Refining a nanobody against a Mycobacterium kansasii protein

The target is an NAD-dependent epimerase/dehydratase domain-containing protein from Mycobacterium kansasii.

Target sequence: MNRRAVVTGGAGFLGSHLVDALVLDSWQVVVVDDLSTGSPLNLTKHLGQTYFEMMVTNVCSDWTVAGPVDLILNFACAASPRST

Starting nanobody, numbered sequentially along the chain: QVQLVESGGGVVQTGDSLMLSCTVSGHTSSILLMGWFRQTPRKQREFVAAIFRSSGRTIYGNSVKGRFTVSRDNAKNMVYLRMNSLKPEDTAVYFCAVIVVEGRSRGVLEGEPYWGQGTQVTVSS

Predicted structure:
Amino acid sequence: MNRRAVVTGGAGFLGSHLVDALVLDSWQVVVVDDLSTGSPLNLTKHLGQTYFEMMVTNVCSDWTVAGPVDLILNFACAASPRST
Amino acid sequence: QVQLVESGGGVVQTGDSLMLSCTVSGHTSSILLMGWFRQTPRKQREFVAAIFRSSGRTIYGNSVKGRFTVSRDNAKNMVYLRMNSLKPEDTAVYFCAVIVVEGRSRGVLEGEPYWGQGTQVTVSS
Repeated sequence: MNRRAVVTGGAGFLGSHLVDALVLDSWQVVVVDDLSTGSPLNLTKHLGQTYFEMMVTNVCSDWTVAGPVDLILNFACAASPRST
Repeated sequence: QVQLVESGGGVVQTGDSLMLSCTVSGHTSSILLMGWFRQTPRKQREFVAAIFRSSGRTIYGNSVKGRFTVSRDNAKNMVYLRMNSLKPEDTAVYFCAVIVVEGRSRGVLEGEPYWGQGTQVTVSS
């Protein structure tokens, strides 16, 4: 069974290591990142693979991921920058 | 609700070994991943190692691969870092971290990171 995780902030330094760990533990991974502090270069080895998706969007607003999700890891919004 | 306490830091010589321990108190069955980060004197945070609580799968940072070993004791909610062949470049404050998951509706888990206060490791040349 392929468990599916969403990692917000997964293109950041800490988040990308978590993505690597989840992939090694046989998770499907969706990264949600606005790339304001993250870089797709941290995820280069995963790009284009069937187990991996990246959504470039505002991580601190309403985002949605189509399909089943088993785990959500929120590494992006430690300080809520989307206040009024 | 979750507390992490590191121990085992200290001053050692180049080539020495050292073992760090981290005790996690709180939800014993809700830990997904346990690991170690370090902050160097230049304040750069670096990933060191992690271990999945259930599968025991391990991941290492490139600078420590082959020298450091992460392990855990699930019964005691402890994670360990065995550091061999220490170098001056390993000098840092070492932080224990865990990802704790909680159930949400429809069987979805939500994870949150927790950090310890850190323990100093100093490697003299």

Every complex described here is a computed model, so the binding outcomes are predictions rather than measurements.

The first step is F52R, in the binder's CDR2 loop, where the phenylalanine rests against A21, L22 and D25 on a target helix. The variant comes out far behind the starting design in the prediction, with no reliable placement on the target. Arginine could in principle pair with D25, but it is probably a poor substitute for an aromatic ring over the nonpolar A21 and L22.

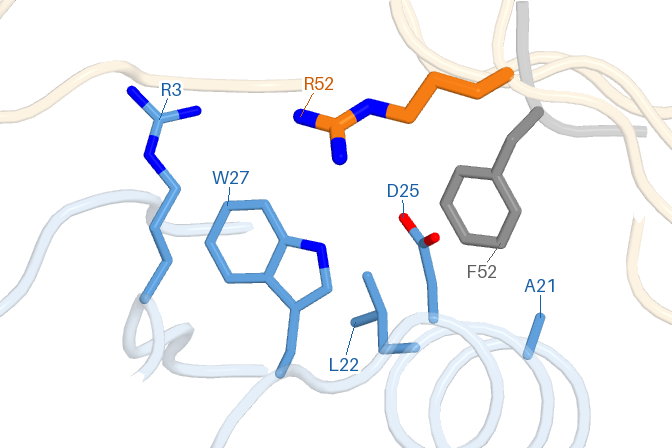
F52R, with the old side chain in gray, the new one in orange, and target residues R3, A21, L22, D25 and W27 in blue. In every panel, a dashed line is a polar contact in that particular model; some don't hold up in repeat predictions, and the text doesn't count them.

Step two returns to the starting design and combines R57W with L109H. In CDR2, R57 touches target L24 and D25, hydrogen bonding to the backbone of L24 and forming a salt bridge with D25. In CDR3, L109 touches target L71 and makes backbone hydrogen bonds with D70 and I72. The pair is predicted to bind far worse. No dependable complex emerges, and either substitution could be responsible.

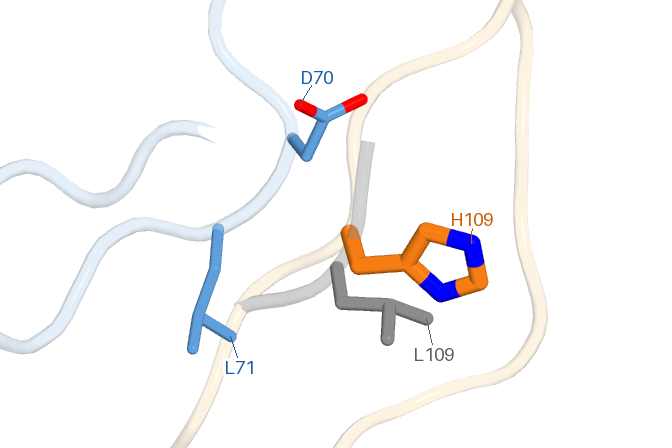
L109H beside target residues D70 and L71.

Next come I59R and G111F. Binder I59 touches A21 on the target helix, while G111 in CDR3 bonds backbone to backbone with I72 on a target strand. This variant falls far behind in the prediction, and its position on the target is uncertain. Added charge by the helix or added bulk by the strand might be the cause.

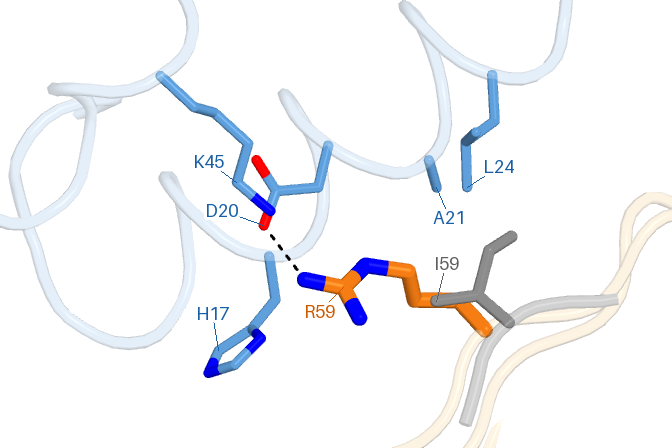
I59R with target residues H17, D20, A21, L24 and K45.

Step four makes G111W alone, replacing the glycine that pairs with target I72. Predicted binding is far worse, with no convincing complex, and the starting design remains the running best. Glycine has no side chain and allows unusual backbone angles, so a large ring here may crowd the target or distort the pairing.

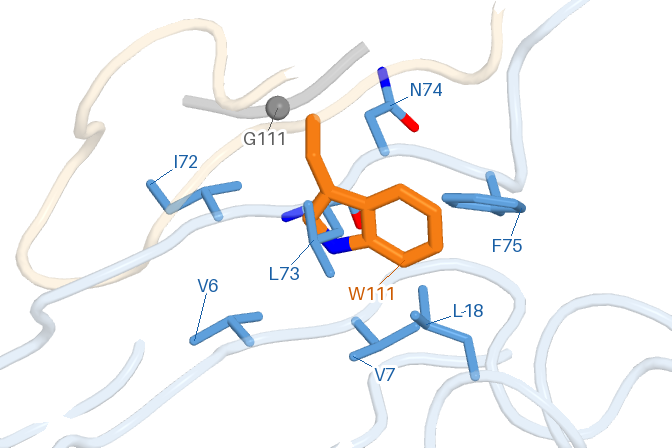
G111W laid onto the earlier design's pose, with target residues including L18, I72, L73, N74 and F75.

Step five changes neighbors in CDR3 with V108I and L109P. V108 lies against target V69 and I72, and L109 has its L71 contact and its backbone bonds to D70 and I72. The variant comes out ahead in the prediction and becomes the running best, carrying both substitutions forward.

I108 now reaches target V69, D70, L71 and I72. P109 keeps the bond to I72 but, having no backbone NH, gives up the one to D70. Elsewhere, binder L32 meets target L73, and binder R106 touches target W63 and bonds to its backbone. Broader nonpolar contact and a stiffer loop may both help, though this step cannot divide the credit.

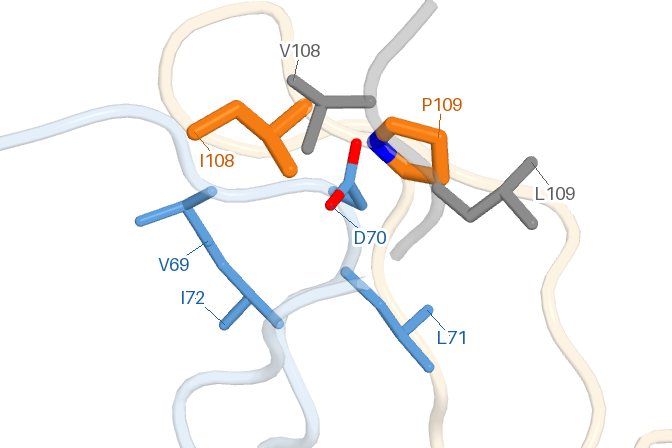
V108I and L109P along target residues V69, D70, L71 and I72.

Step six pairs I108G with E110I. Binder I108 spans target V69 through I72, and binder E110 also touches I72. The result trails the running best by a wide margin in the prediction and has no trustworthy binding arrangement. Removing the isoleucine side chain plausibly costs contact and loosens the loop, but E110I may share the blame.

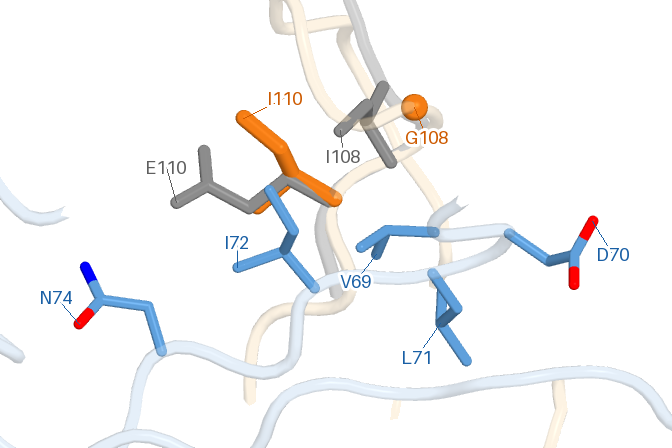
I108G and E110I with target residues V69 through I72 and N74.

Step seven, P109S, replaces the proline whose backbone bonds to target I72. It is predicted to bind worse. Serine keeps that bond and even restores the one to target D70, while the binder's L32 and R106 lose their contacts with L73 and W63. Proline's ring may hold the loop in a useful shape, which could matter more than an extra hydrogen bond.

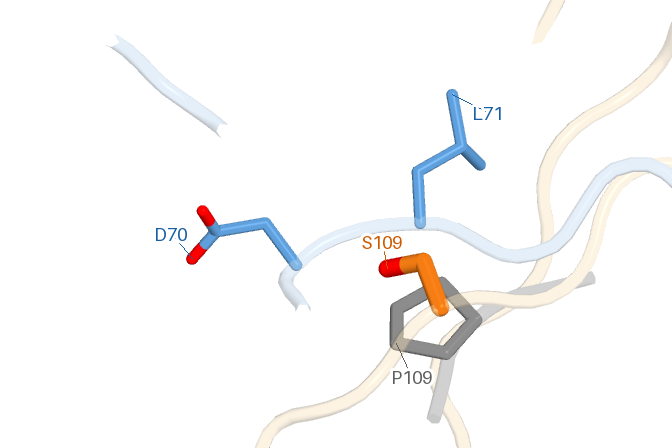
P109S next to target residues D70 and L71.

Step eight brings F52W and G111L. In the running best, F52 covers target A21, L22 and D25, and G111 makes backbone bonds with target I72 and N74. The prediction puts this variant far behind, without a credible placement. Every variant with a bulky residue at 111 has now fared this way, which casts suspicion on the leucine and leaves the effect of tryptophan at 52 unknown.

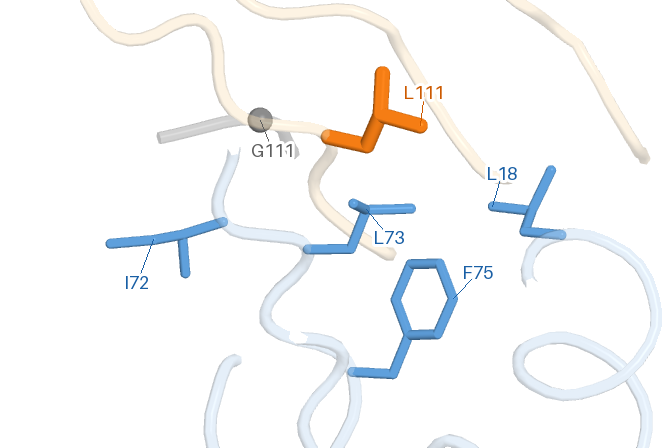
G111L with target residues L18, I72, L73 and F75.

In step nine, the substitutions are R57S and I59T. R57 has its contacts with target L24 and D25, including the salt bridge, and I59 now touches target D20, A21 and L24. Predicted binding is about the same, so neither is kept. S57 still touches D25 and T59 touches L24, while binder L32 loses target L73 and G111 loses its bond to target N74. The salt bridge appears to be dispensable.

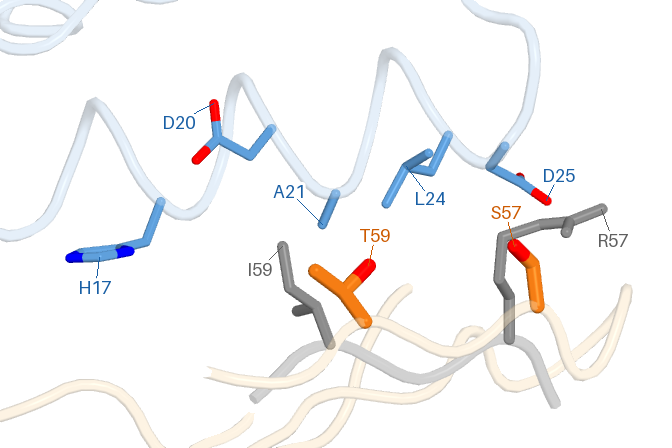
R57S and I59T with target residues H17, D20, A21, L24 and D25.

Step ten is P113G, at a CDR3 proline that sits against target F75. The variant comes out level in the prediction, and the running best stands. Glycine only grazes target R82, S83 and T84, and the binder again loses L32's contact with L73 and G111's bond to N74. Proline's contact with F75 seems to contribute little.

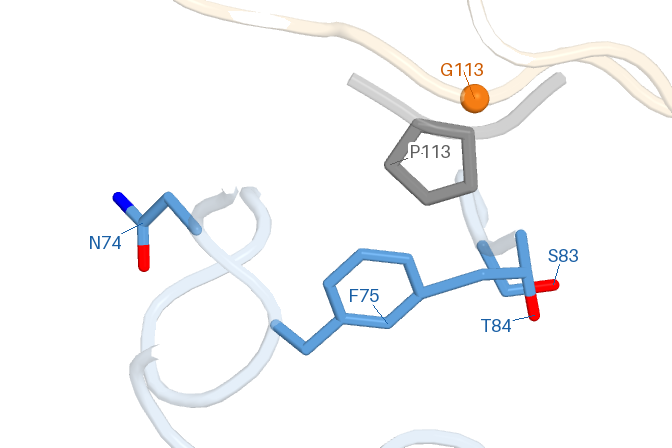
P113G with target residues N74, F75, S83 and T84.

Step eleven, R57L, exchanges the arginine that engages target L24 and D25 for a nonpolar side chain. The prediction is essentially unchanged, and the substitution is set aside. Leucine touches the same residues without the polar bonds, while binder S55 loses its hydrogen bond to D25 and L32 leaves target L73. Nonpolar contact with L24 may make up for what is lost.

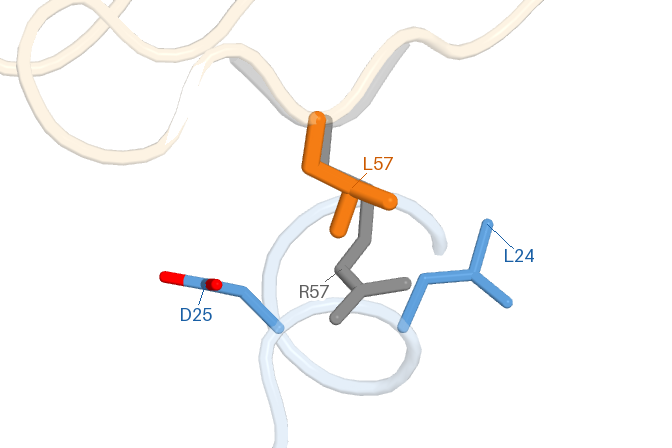
R57L beside target residues L24 and D25.

Step twelve combines S55A and R106I. S55 in CDR2 hydrogen bonds to target D25, and R106 in CDR3 lies against target W63 and bonds to its backbone. The variant is predicted to bind about as well as the running best, which stays in place. Neither new residue holds a lasting contact, and binder L32 loses target L73, but binder E110 gains a hydrogen bond to target N74. The lost interactions are perhaps minor, or offset by the new one.

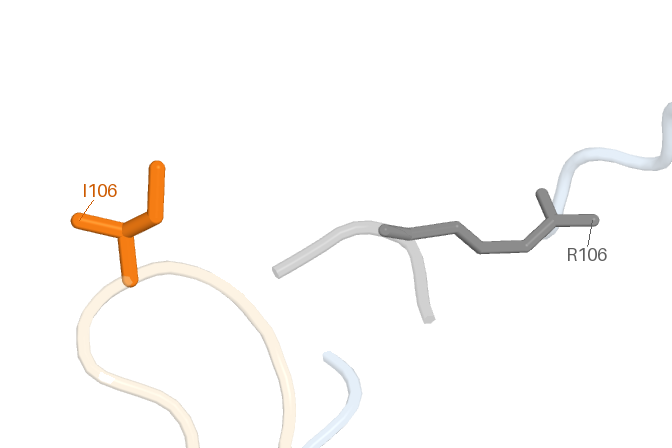
R106I, with the old binder laid onto the new pose and no target residue near enough to draw.

Step thirteen is S55D, again at the serine that bonds to target D25. This one comes out behind in the prediction. Aspartate finds no stable partner, and the binder also loses F52's contact with L22, R57's bond to the L24 backbone and L32's contact with L73. Since alanine is tolerated in the previous pair, the likely problem is negative charge near D25 rather than the missing hydroxyl.

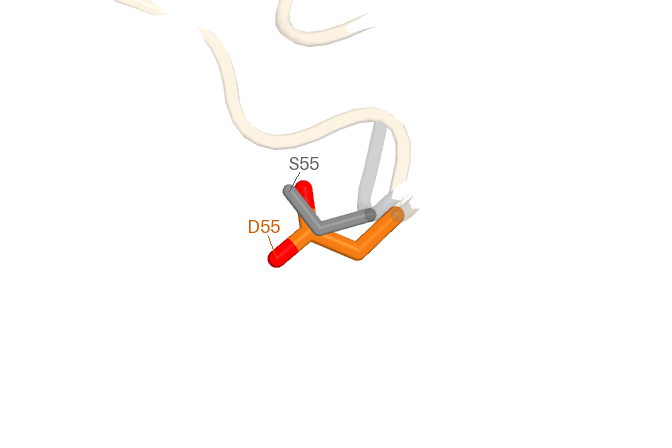
S55D, with the old binder laid onto the new pose and no target residue within drawing range.

Step fourteen makes S55D together with I59Y, changing both the serine bonded to target D25 and the isoleucine lying over D20, A21 and L24. The combination is predicted to bind worse than the running best. Y59 touches D20 and L24 and hydrogen bonds to D20, but D55 sits close to the like-charged D25. Binder L32, F52 and R57 lose contact with target L73, L22 and L24, respectively. Repulsion again seems likely, and tyrosine does not rescue the design.

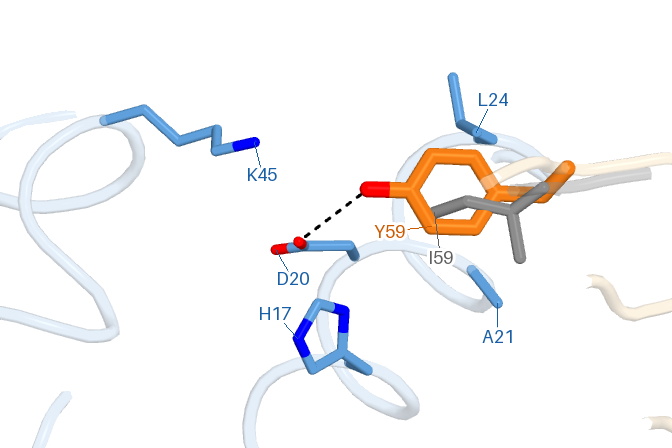
I59Y with target residues H17, D20, A21, L24 and K45.

Step fifteen is R57T, replacing the arginine that bonds to the backbone of target L24 and forms the salt bridge with D25. It is predicted to bind better and becomes the running best. Threonine touches both residues and hydrogen bonds to D25, although binder L32, G111 and W115 lose their links to target L73, N74 and L14, respectively.

Serine at this position misses L24, and leucine cannot hydrogen bond through its side chain. Threonine may succeed by offering nonpolar contact and a polar bond together, in a side chain much less flexible than arginine.

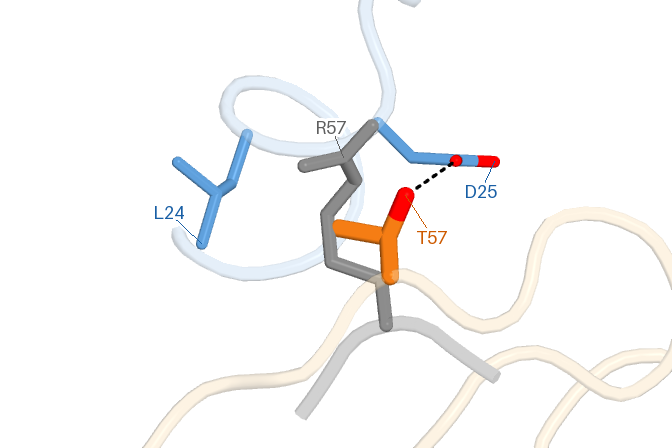
R57T beside target residues L24 and D25.

Step sixteen applies P113L to the design carrying T57, at the proline that touches target F75. The variant comes out ahead in the prediction and is kept. Leucine also lies against F75, and binder W115 regains contact with target L14. Since glycine here makes little difference, the gain probably comes from leucine's larger nonpolar side chain rather than simply from removing proline.

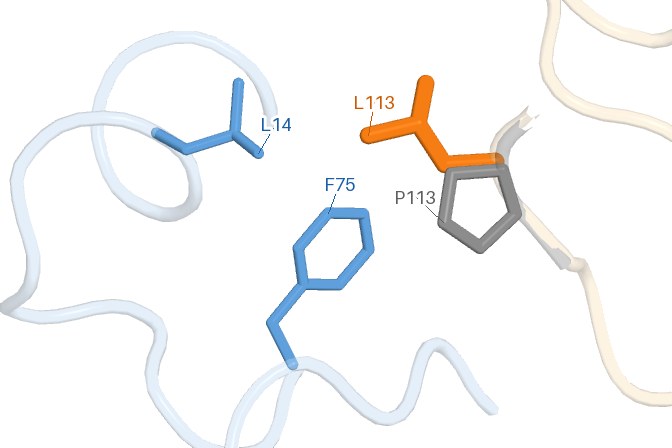
P113L with target residues L14 and F75.

The overall best design carries R57T, V108I, L109P and P113L. It is predicted to bind far better than the start, though confidence in its modeled interface is moderate.

Final sequence: QVQLVESGGGVVQTGDSLMLSCTVSGHTSSILLMGWFRQTPRKQREFVAAIFRSSGTTIYGNSVKGRFTVSRDNAKNMVYLRMNSLKPEDTAVYFCAVIVVEGRSRGIPEGELYWGQGTQVTVSS

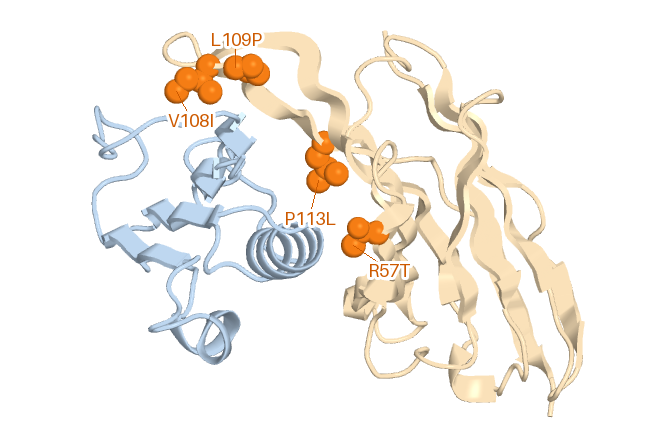
The whole final complex, with the target in pale blue, the binder in pale orange and the side chains that differ from the start as orange spheres.

The predictions favor a binder that covers the target's F13 to D25 helix with mostly nonpolar side chains and pairs its CDR3 backbone with the strand around I72. On the helix, the binder's framework aromatics F37, F47 and W115 meet F13, L14 and H17, and its I99 meets L18, although no step tests these positions. In CDR2, the favored choices are phenylalanine at 52 over target A21 and L22, and a compact threonine at 57 that touches L24 and bonds to D25. Position 55 suits a small uncharged residue, while 59 keeps isoleucine and appears to tolerate threonine.

Along the strand, the predictions favor a branched nonpolar residue at binder position 108 alongside proline at 109, glycine at 111, and leucine at 113 against target F75. They argue against bulk at 111, arginine at 52 and negative charge at 55, and, less certainly, against stripping the side chain from 108. Close nonpolar fit and a well-shaped loop seem to matter more to this target than a salt bridge or an additional hydrogen bond.